# Substitutions in a minibinder against a RelE/ParE family toxin

The target was a type II toxin-antitoxin system RelE/ParE family toxin.

Target sequence: MKRFKIRFTPEASSMISRLSPETKQLIKDALKTLQKNPFLGDDLHEELASFKSFKPKRYRIIYAVDEEKAYINIYYIGHRRDVYEQFRLLLDDLKKPI

Starting binder sequence: MTEPARREKKRKAEALLRRLEREARRIMAAARGEAGRERAKERVDQMFLLGFLLVVREKRRLNALAAQ

Here is the predicted structure of the unmutated complex.
């Protein structure tokens, strides 16, 4: 069975860094589960169909599977309600000058 | 990535956010009843998730091209 490698976008890494130790452990366990079976998550709909959602408890992990390279690319980790705030944080990061 | 490309990406993401905010207001204003309002909230959350993912994916694509 092919073992997939977990990769984080910089945004997802930042999301993890802000989680409590208990939540970090929950997420780590969920990621290990996904490594064993990357296709456990639900496909998103419409324009997001290339992404999958795995929902440990009240959290959502949004990821994409690169089967060719055996990567699981993590894009978002957090509550559903946090997505607007995360979008605004992303835009603030783009504002910073070089 | 060049400075003009960074400014253009920022402009596009800000324009996307503004469009999504307007659409979110329309969706919520059209919602009827408790069930309709709950469905509207779900649509709005999904819409912002779409926006977030599109911006992050485009950012990754541009960074990958710059590394070539």
């Amino acid at each position: 069975m092919k073992r997939f490698k977990i990769r984080f976008t910089p945004e997802a890494s930042s999301m993890i860094s802000r989680l409590s130790p208990e939540t970090k452990q929950l997420i780590k366990d969920a990621l290990k589960t996904l490594q064993k079976n990357p296709f456990l998550g639900d496909d998103l709909h419409e324009e997001l169909a290339s992404f999958k959602s795995f929902k440990p408890k009240r959290y959502r992990i949004i990821y994409a599977v690169d089967e060719e390279k055996a990567y699981i690319n993590i894009y978002y980790i957090g509550h559903r309600r946090d997505v607007y705030e995360q979008f605004r944080l992303l835009l603030d990061d783009l504002k910073k000058p070089i | 990535m060049t400075e003009p490309a960074r400014r253009e990406k920022k402009r596009k993401a800000e324009a996307l956010l503004r469009r999504l905010e307007r659409e979110a207001r329309r969706i919520m204003a059209a919602a009827r009843g408790e069930a309709g309002r709950e469905r509207a909230k779900e649509r709005v959350d999904q819409m912002f998730l779409l926006g977030f993912l599109l911006v992050v994916r485009e950012k990754r694509r541009l960074n990958a091209l710059a590394a070539q």

All structures and binding effects described here came from computational prediction, and none was measured.

1. The first candidate changed the binder's L to E at position 50, in helix 2, where leucine had rested against target E47 and L48. So here was the deal: it was predicted to bind better than the start. The glutamate kept only L48, while binder Q46 gained a hydrogen bond to target R60 and nearby packing shifted, so the benefit may have been indirect. This became the template, the best design so far and the basis for further substitutions.

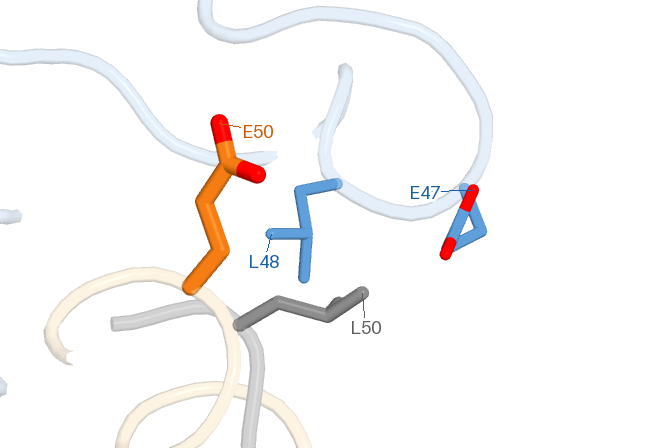
L to E at position 50, with the old side chain gray, the new one orange, and target E47 and L48 blue. In every panel, a dashed line is a polar contact in that particular model; only those that persist from model to model count as bonds in the text.

2. Next came R to L at position 57, in helix 2. The arginine had touched target F51 and hydrogen-bonded to the backbone of target E47. The takeaway was that predicted binding deteriorated. Leucine still reached F51, but its side chain could not donate a hydrogen bond, a plausible reason for the loss. The arginine stayed.

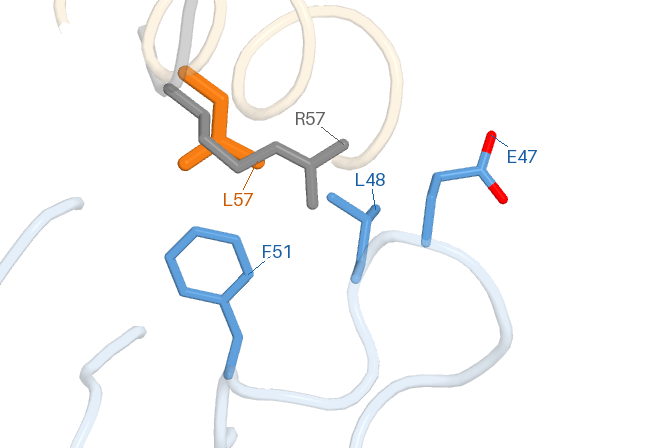
R to L at position 57, with target E47, L48 and F51.

3. This candidate paired K to L at position 10, in helix 1, with R to E at position 60, in helix 2. The lysine had contacted target K95, and the arginine target T9 and Y75. Bearing both substitutions, the binder was expected to bind more strongly. Its L10 met target L94 and K95, while its E60 kept T9 but sat near the like charge of target E11. Replacing a positive charge beside K95 with a nonpolar group may have helped, although neither substitution was tested alone. Both entered the template.

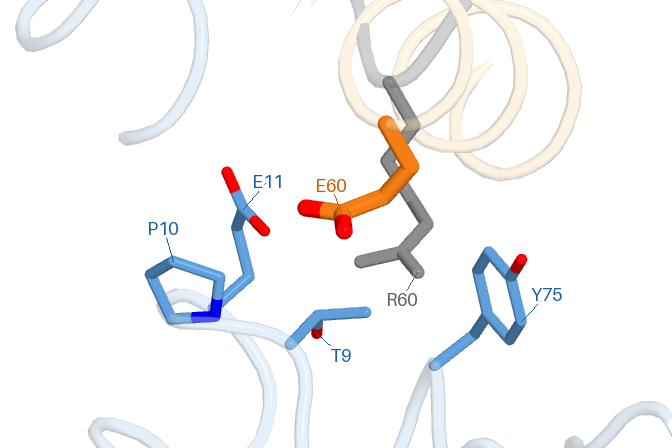
R to E at position 60, with target T9, P10, E11 and Y75.

4. In helix 1, K to L at position 9 replaced a lysine lying against target L94. Next to the template, this candidate was predicted to bind far better. Leucine kept the same partner, and binder E3 and R6 both gained contact with target P97. A fully nonpolar neighbor probably suited L94 better, and may have helped settle the target's tail against the helix. This became the template.

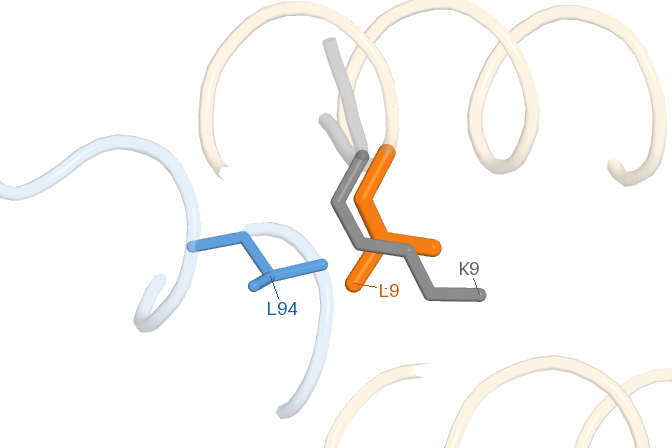
K to L at position 9, beside target L94.

5. The substitution L to K at position 54 altered a helix 2 contact with target L48. The computed verdict: likely on par with the template. Lysine retained L48 and formed a salt bridge with target E47, perhaps only repaying the cost of drawing those charges away from water. It was not kept.

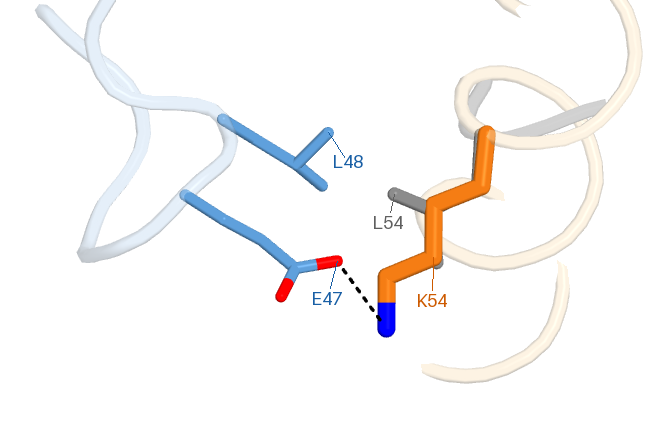
L to K at position 54, with target E47 and L48.

6. With D to E at position 45, in helix 2, an acidic side chain touching target R80 grew longer. The deal here was about the same predicted binding. Glutamate made a salt bridge with R80 and reached target R81, but the added contacts brought no evident advantage, and the template stood.

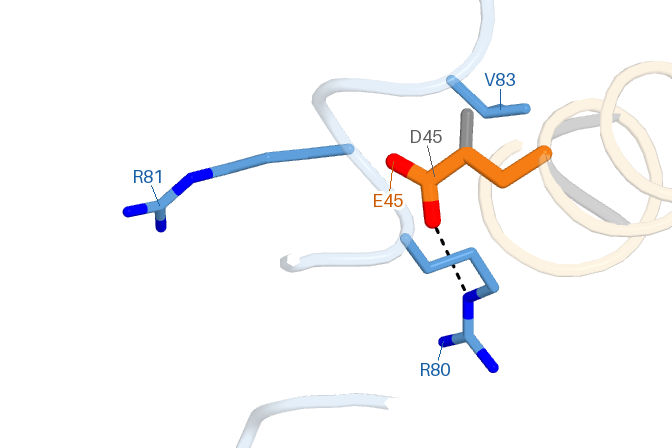
D to E at position 45, with target R80, R81 and V83.

7. Then came F to V at position 52, in helix 2. The ring had nestled among target E11, M15, Y76, V83, Q86, F87 and L90. The takeaway: modelled binding held steady. Valine retained only Y76 and F87, while other binder residues both gained and lost partners. The contacts did not explain this tolerance. The template kept phenylalanine.

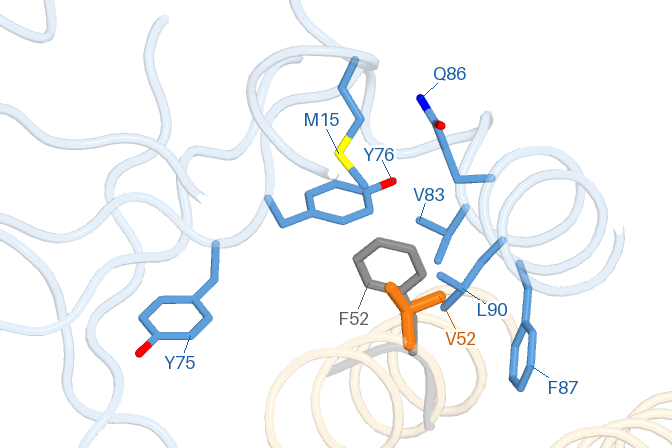
F to V at position 52, with target residues including M15, Y76, F87 and L90.

8. In helix 2, E to D at position 42 shortened a side chain that had only grazed target R80. Bearing this substitution, the binder had unchanged predicted strength. The aspartate formed a salt bridge with target R81, as did binder E38 and D45. Competition from water may have made these pairings worth little, and the candidate was set aside.

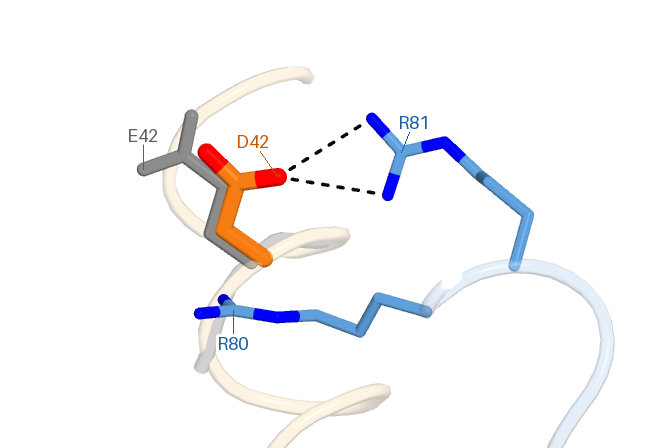
E to D at position 42, with target R80 and R81.

9. The substitution F to Y at position 52 added a hydroxyl to the ring surrounded by target M15, Y76, F87 and their neighbors. Next to the template, it was predicted to bind equally well. Tyrosine preserved every partner except target E11, suggesting that the hydroxyl was accommodated without adding anything useful. The template was unchanged.

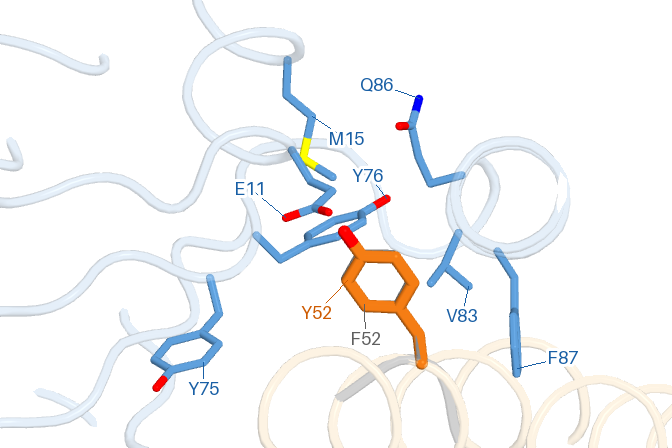
F to Y at position 52, with target residues including E11, M15, Y76 and F87.

10. Next, D to I at position 45 removed the negative charge beside target R80. The prediction: likely level with the template. Isoleucine still leaned on R80. Since aspartate, glutamate and isoleucine fared alike, charge seemed to matter little here. Aspartate remained.

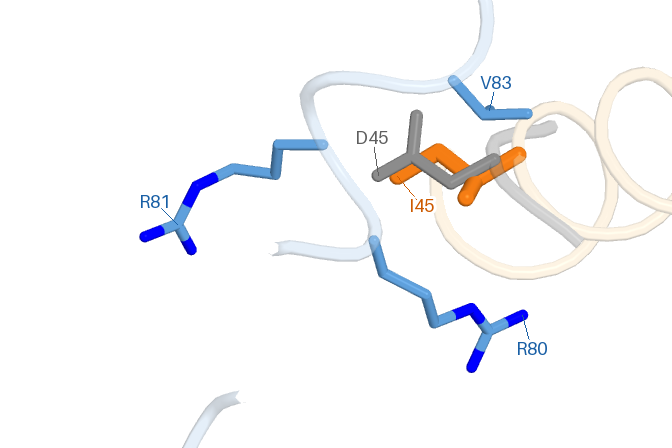
D to I at position 45, with target R80, R81 and V83.

11. With E to W at position 50, a large ring replaced the glutamate touching target L48. So here was the deal: computed binding was about the same. Tryptophan contacted target E47 and L48 and hydrogen-bonded to E47, while binder L16 lost target F87. The glutamate's charge was apparently dispensable, though the template retained it.

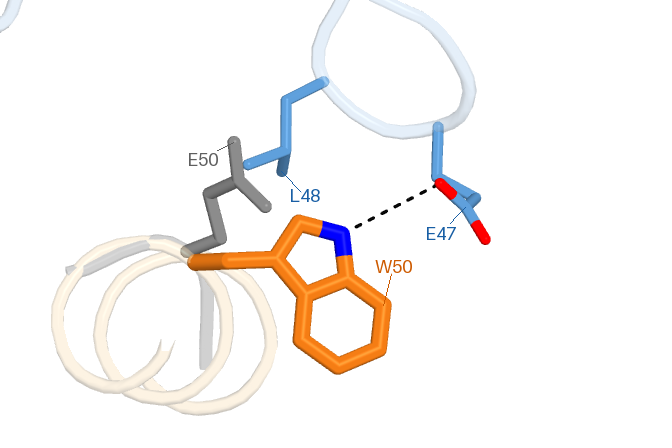
E to W at position 50, with target E47 and L48.

12. The next candidate carried G to F at position 51, in helix 2, where glycine had made only glancing contact with target F87. The takeaway was a decline in predicted binding. The new ring lay against F87, but binder L16, L17 and V56 lost their respective contacts with target F87, Y84 and L90. Its bulk probably disturbed the surrounding fit, and glycine stayed.

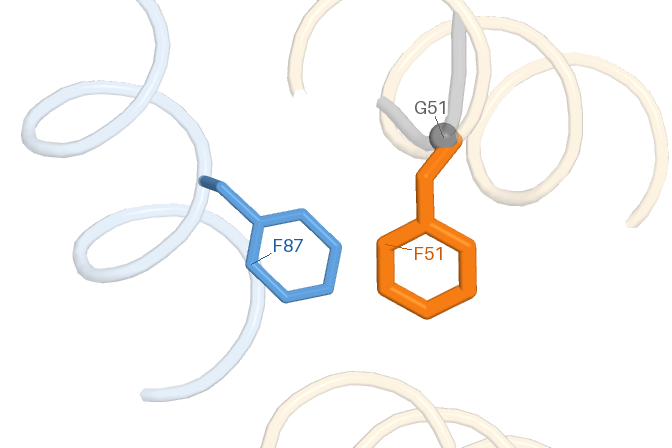
G to F at position 51, beside target F87.

13. This candidate combined A to D at position 5, a helix 1 site with no lasting target contact, and E to A at position 50, beside target L48. Bearing both, the binder was expected to bind with unchanged strength. Its D5 found no steady partner, and its A50 merely brushed L48. Position 50 seemed permissive, leaving the earlier gain over leucine without a clear explanation. Neither substitution was kept.

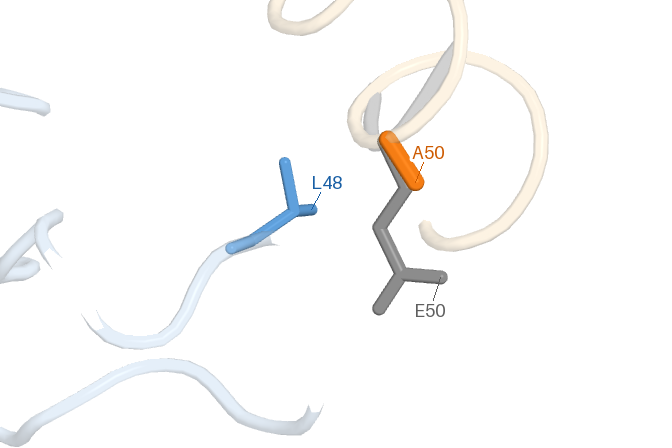
E to A at position 50, beside target L48.

14. In helix 1, R to K at position 6 replaced an arginine that had hydrogen-bonded to the backbone of target L94 and lain along L94, K96, P97 and I98. Compared with the template, this candidate bound equally well in the model. Lysine touched L94 and I98 and bonded to the K96 backbone instead, apparently an even trade. Arginine was retained.

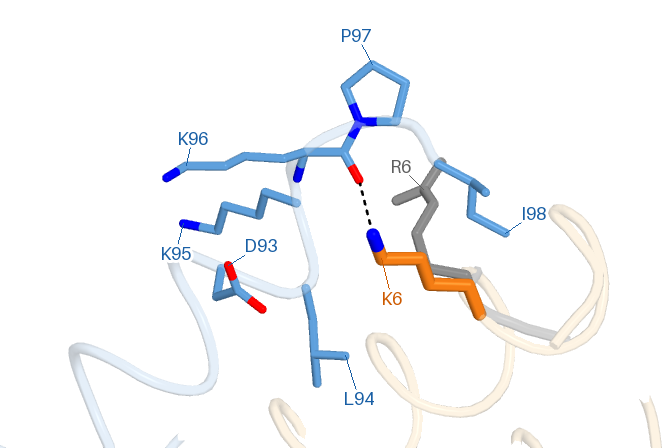
R to K at position 6, with target D93 through I98.

15. Here R to Q at position 6, against that same target tail, accompanied F to L at position 48, a helix 2 contact with target Y84. The prediction for the pair: likely a match for the template. Glutamine hydrogen-bonded to the backbones of target L94 and K96, and leucine kept Y84. Although binder E3 lost some tail contacts, both replacements seemed to cover the old roles. Neither was carried forward.

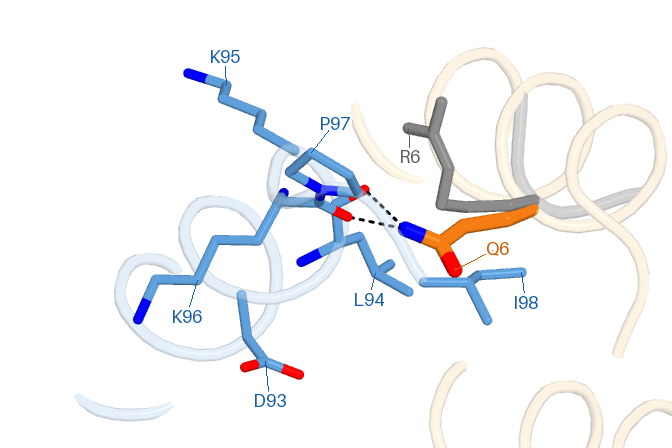
R to Q at position 6, with target D93 through I98.

16. Another pairing joined E to W at position 42, previously just within reach of target R80, and F to M at position 48, beside target Y84. The deal this time was much the same predicted binding. Tryptophan settled against R80 and methionine maintained Y84, again suggesting that position 48 did not require a ring. The template stood.

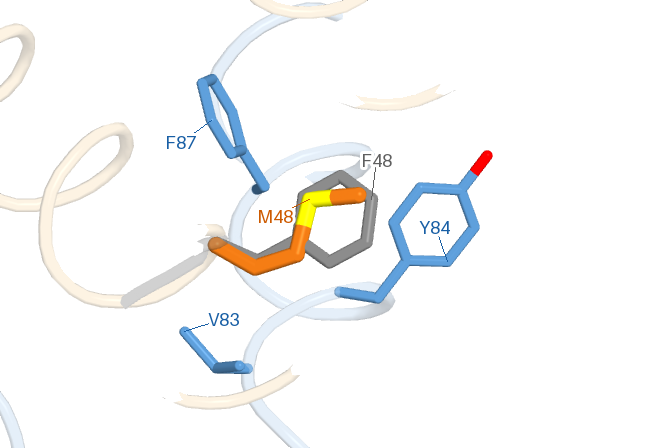
F to M at position 48, with target V83, Y84 and F87.

17. The substitution R to E at position 19 reversed a helix 1 charge that had no persistent target partner. The takeaway: expected binding held steady. Glutamate found no partner either, which probably explained the indifference. It was not adopted.

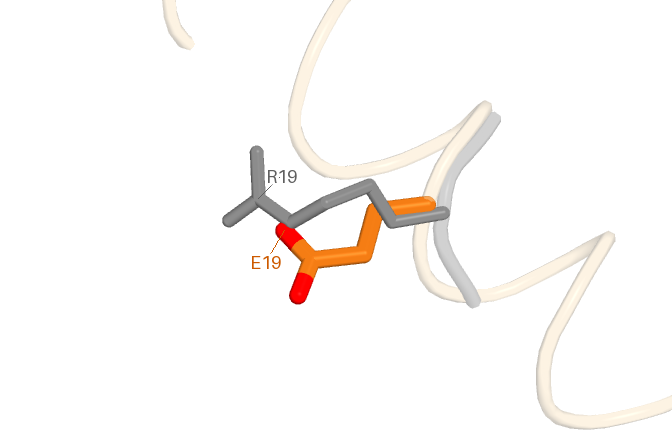
R to E at position 19, with no target residue near enough to be drawn.

18. In helix 1, A to I at position 13 enlarged a residue that had lightly touched target F87 and L91. Bearing this substitution, the binder was predicted to bind far less strongly. Isoleucine pressed against both, but binder E3 lost target P97 and its hydrogen bond to the I98 backbone, and binder R6 lost target K96. The branched side chain may have wedged the helix away from the target's tail. Alanine stayed.

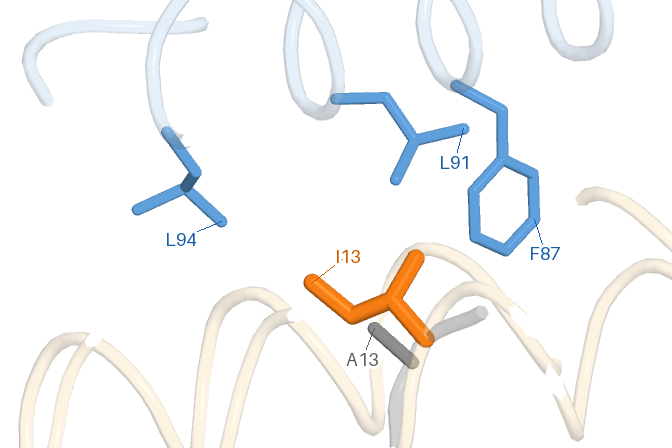
A to I at position 13, with target F87, L91 and L94.

The best design overall was candidate 4, carrying K to L at positions 9 and 10, L to E at position 50, and R to E at position 60. It was predicted to bind far better than the start, with a confidently modelled interface.

Final binder sequence: MTEPARRELLRKAEALLRRLEREARRIMAAARGEAGRERAKERVDQMFLEGFLLVVREKERLNALAAQ

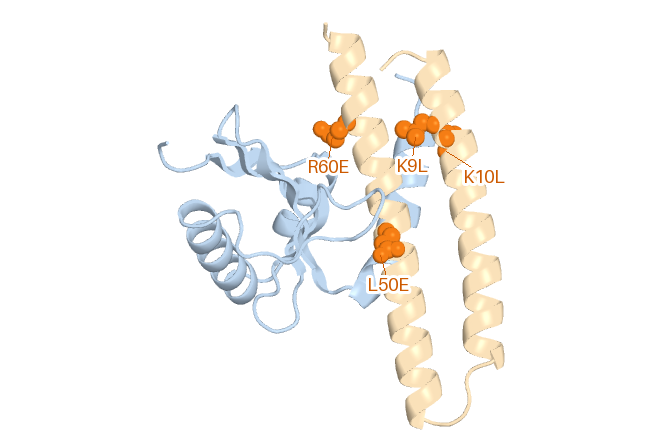
The final complex, with the target pale blue, the binder pale orange, and side chains that differ from the start as orange spheres.

Against this target, the predictions favored a nonpolar face on helix 1: leucines at binder positions 9 and 10 against target L94, with the clearest evidence at 9, and at 16 and 17 against target F87. Polar contacts flanked them, with binder E21 hydrogen-bonding to target Y84 and a donor at position 6 reaching the tail's backbone. On helix 2, binder L49, F52, L53, V55 and V56 covered the target surface around I62, Y76, F87 and L90. Of these, only 52 was varied, and it also accepted valine or tyrosine. Position 48 accepted several nonpolar side chains, while 57 favored hydrogen-bonding arginine over leucine.

Extra salt bridges from binder positions 42, 45 and 54 offered no predicted gain. Above all, the predictions favored keeping positions 13 and 51 small: bulk facing target F87 made local contacts but came with losses elsewhere and weaker modelled binding.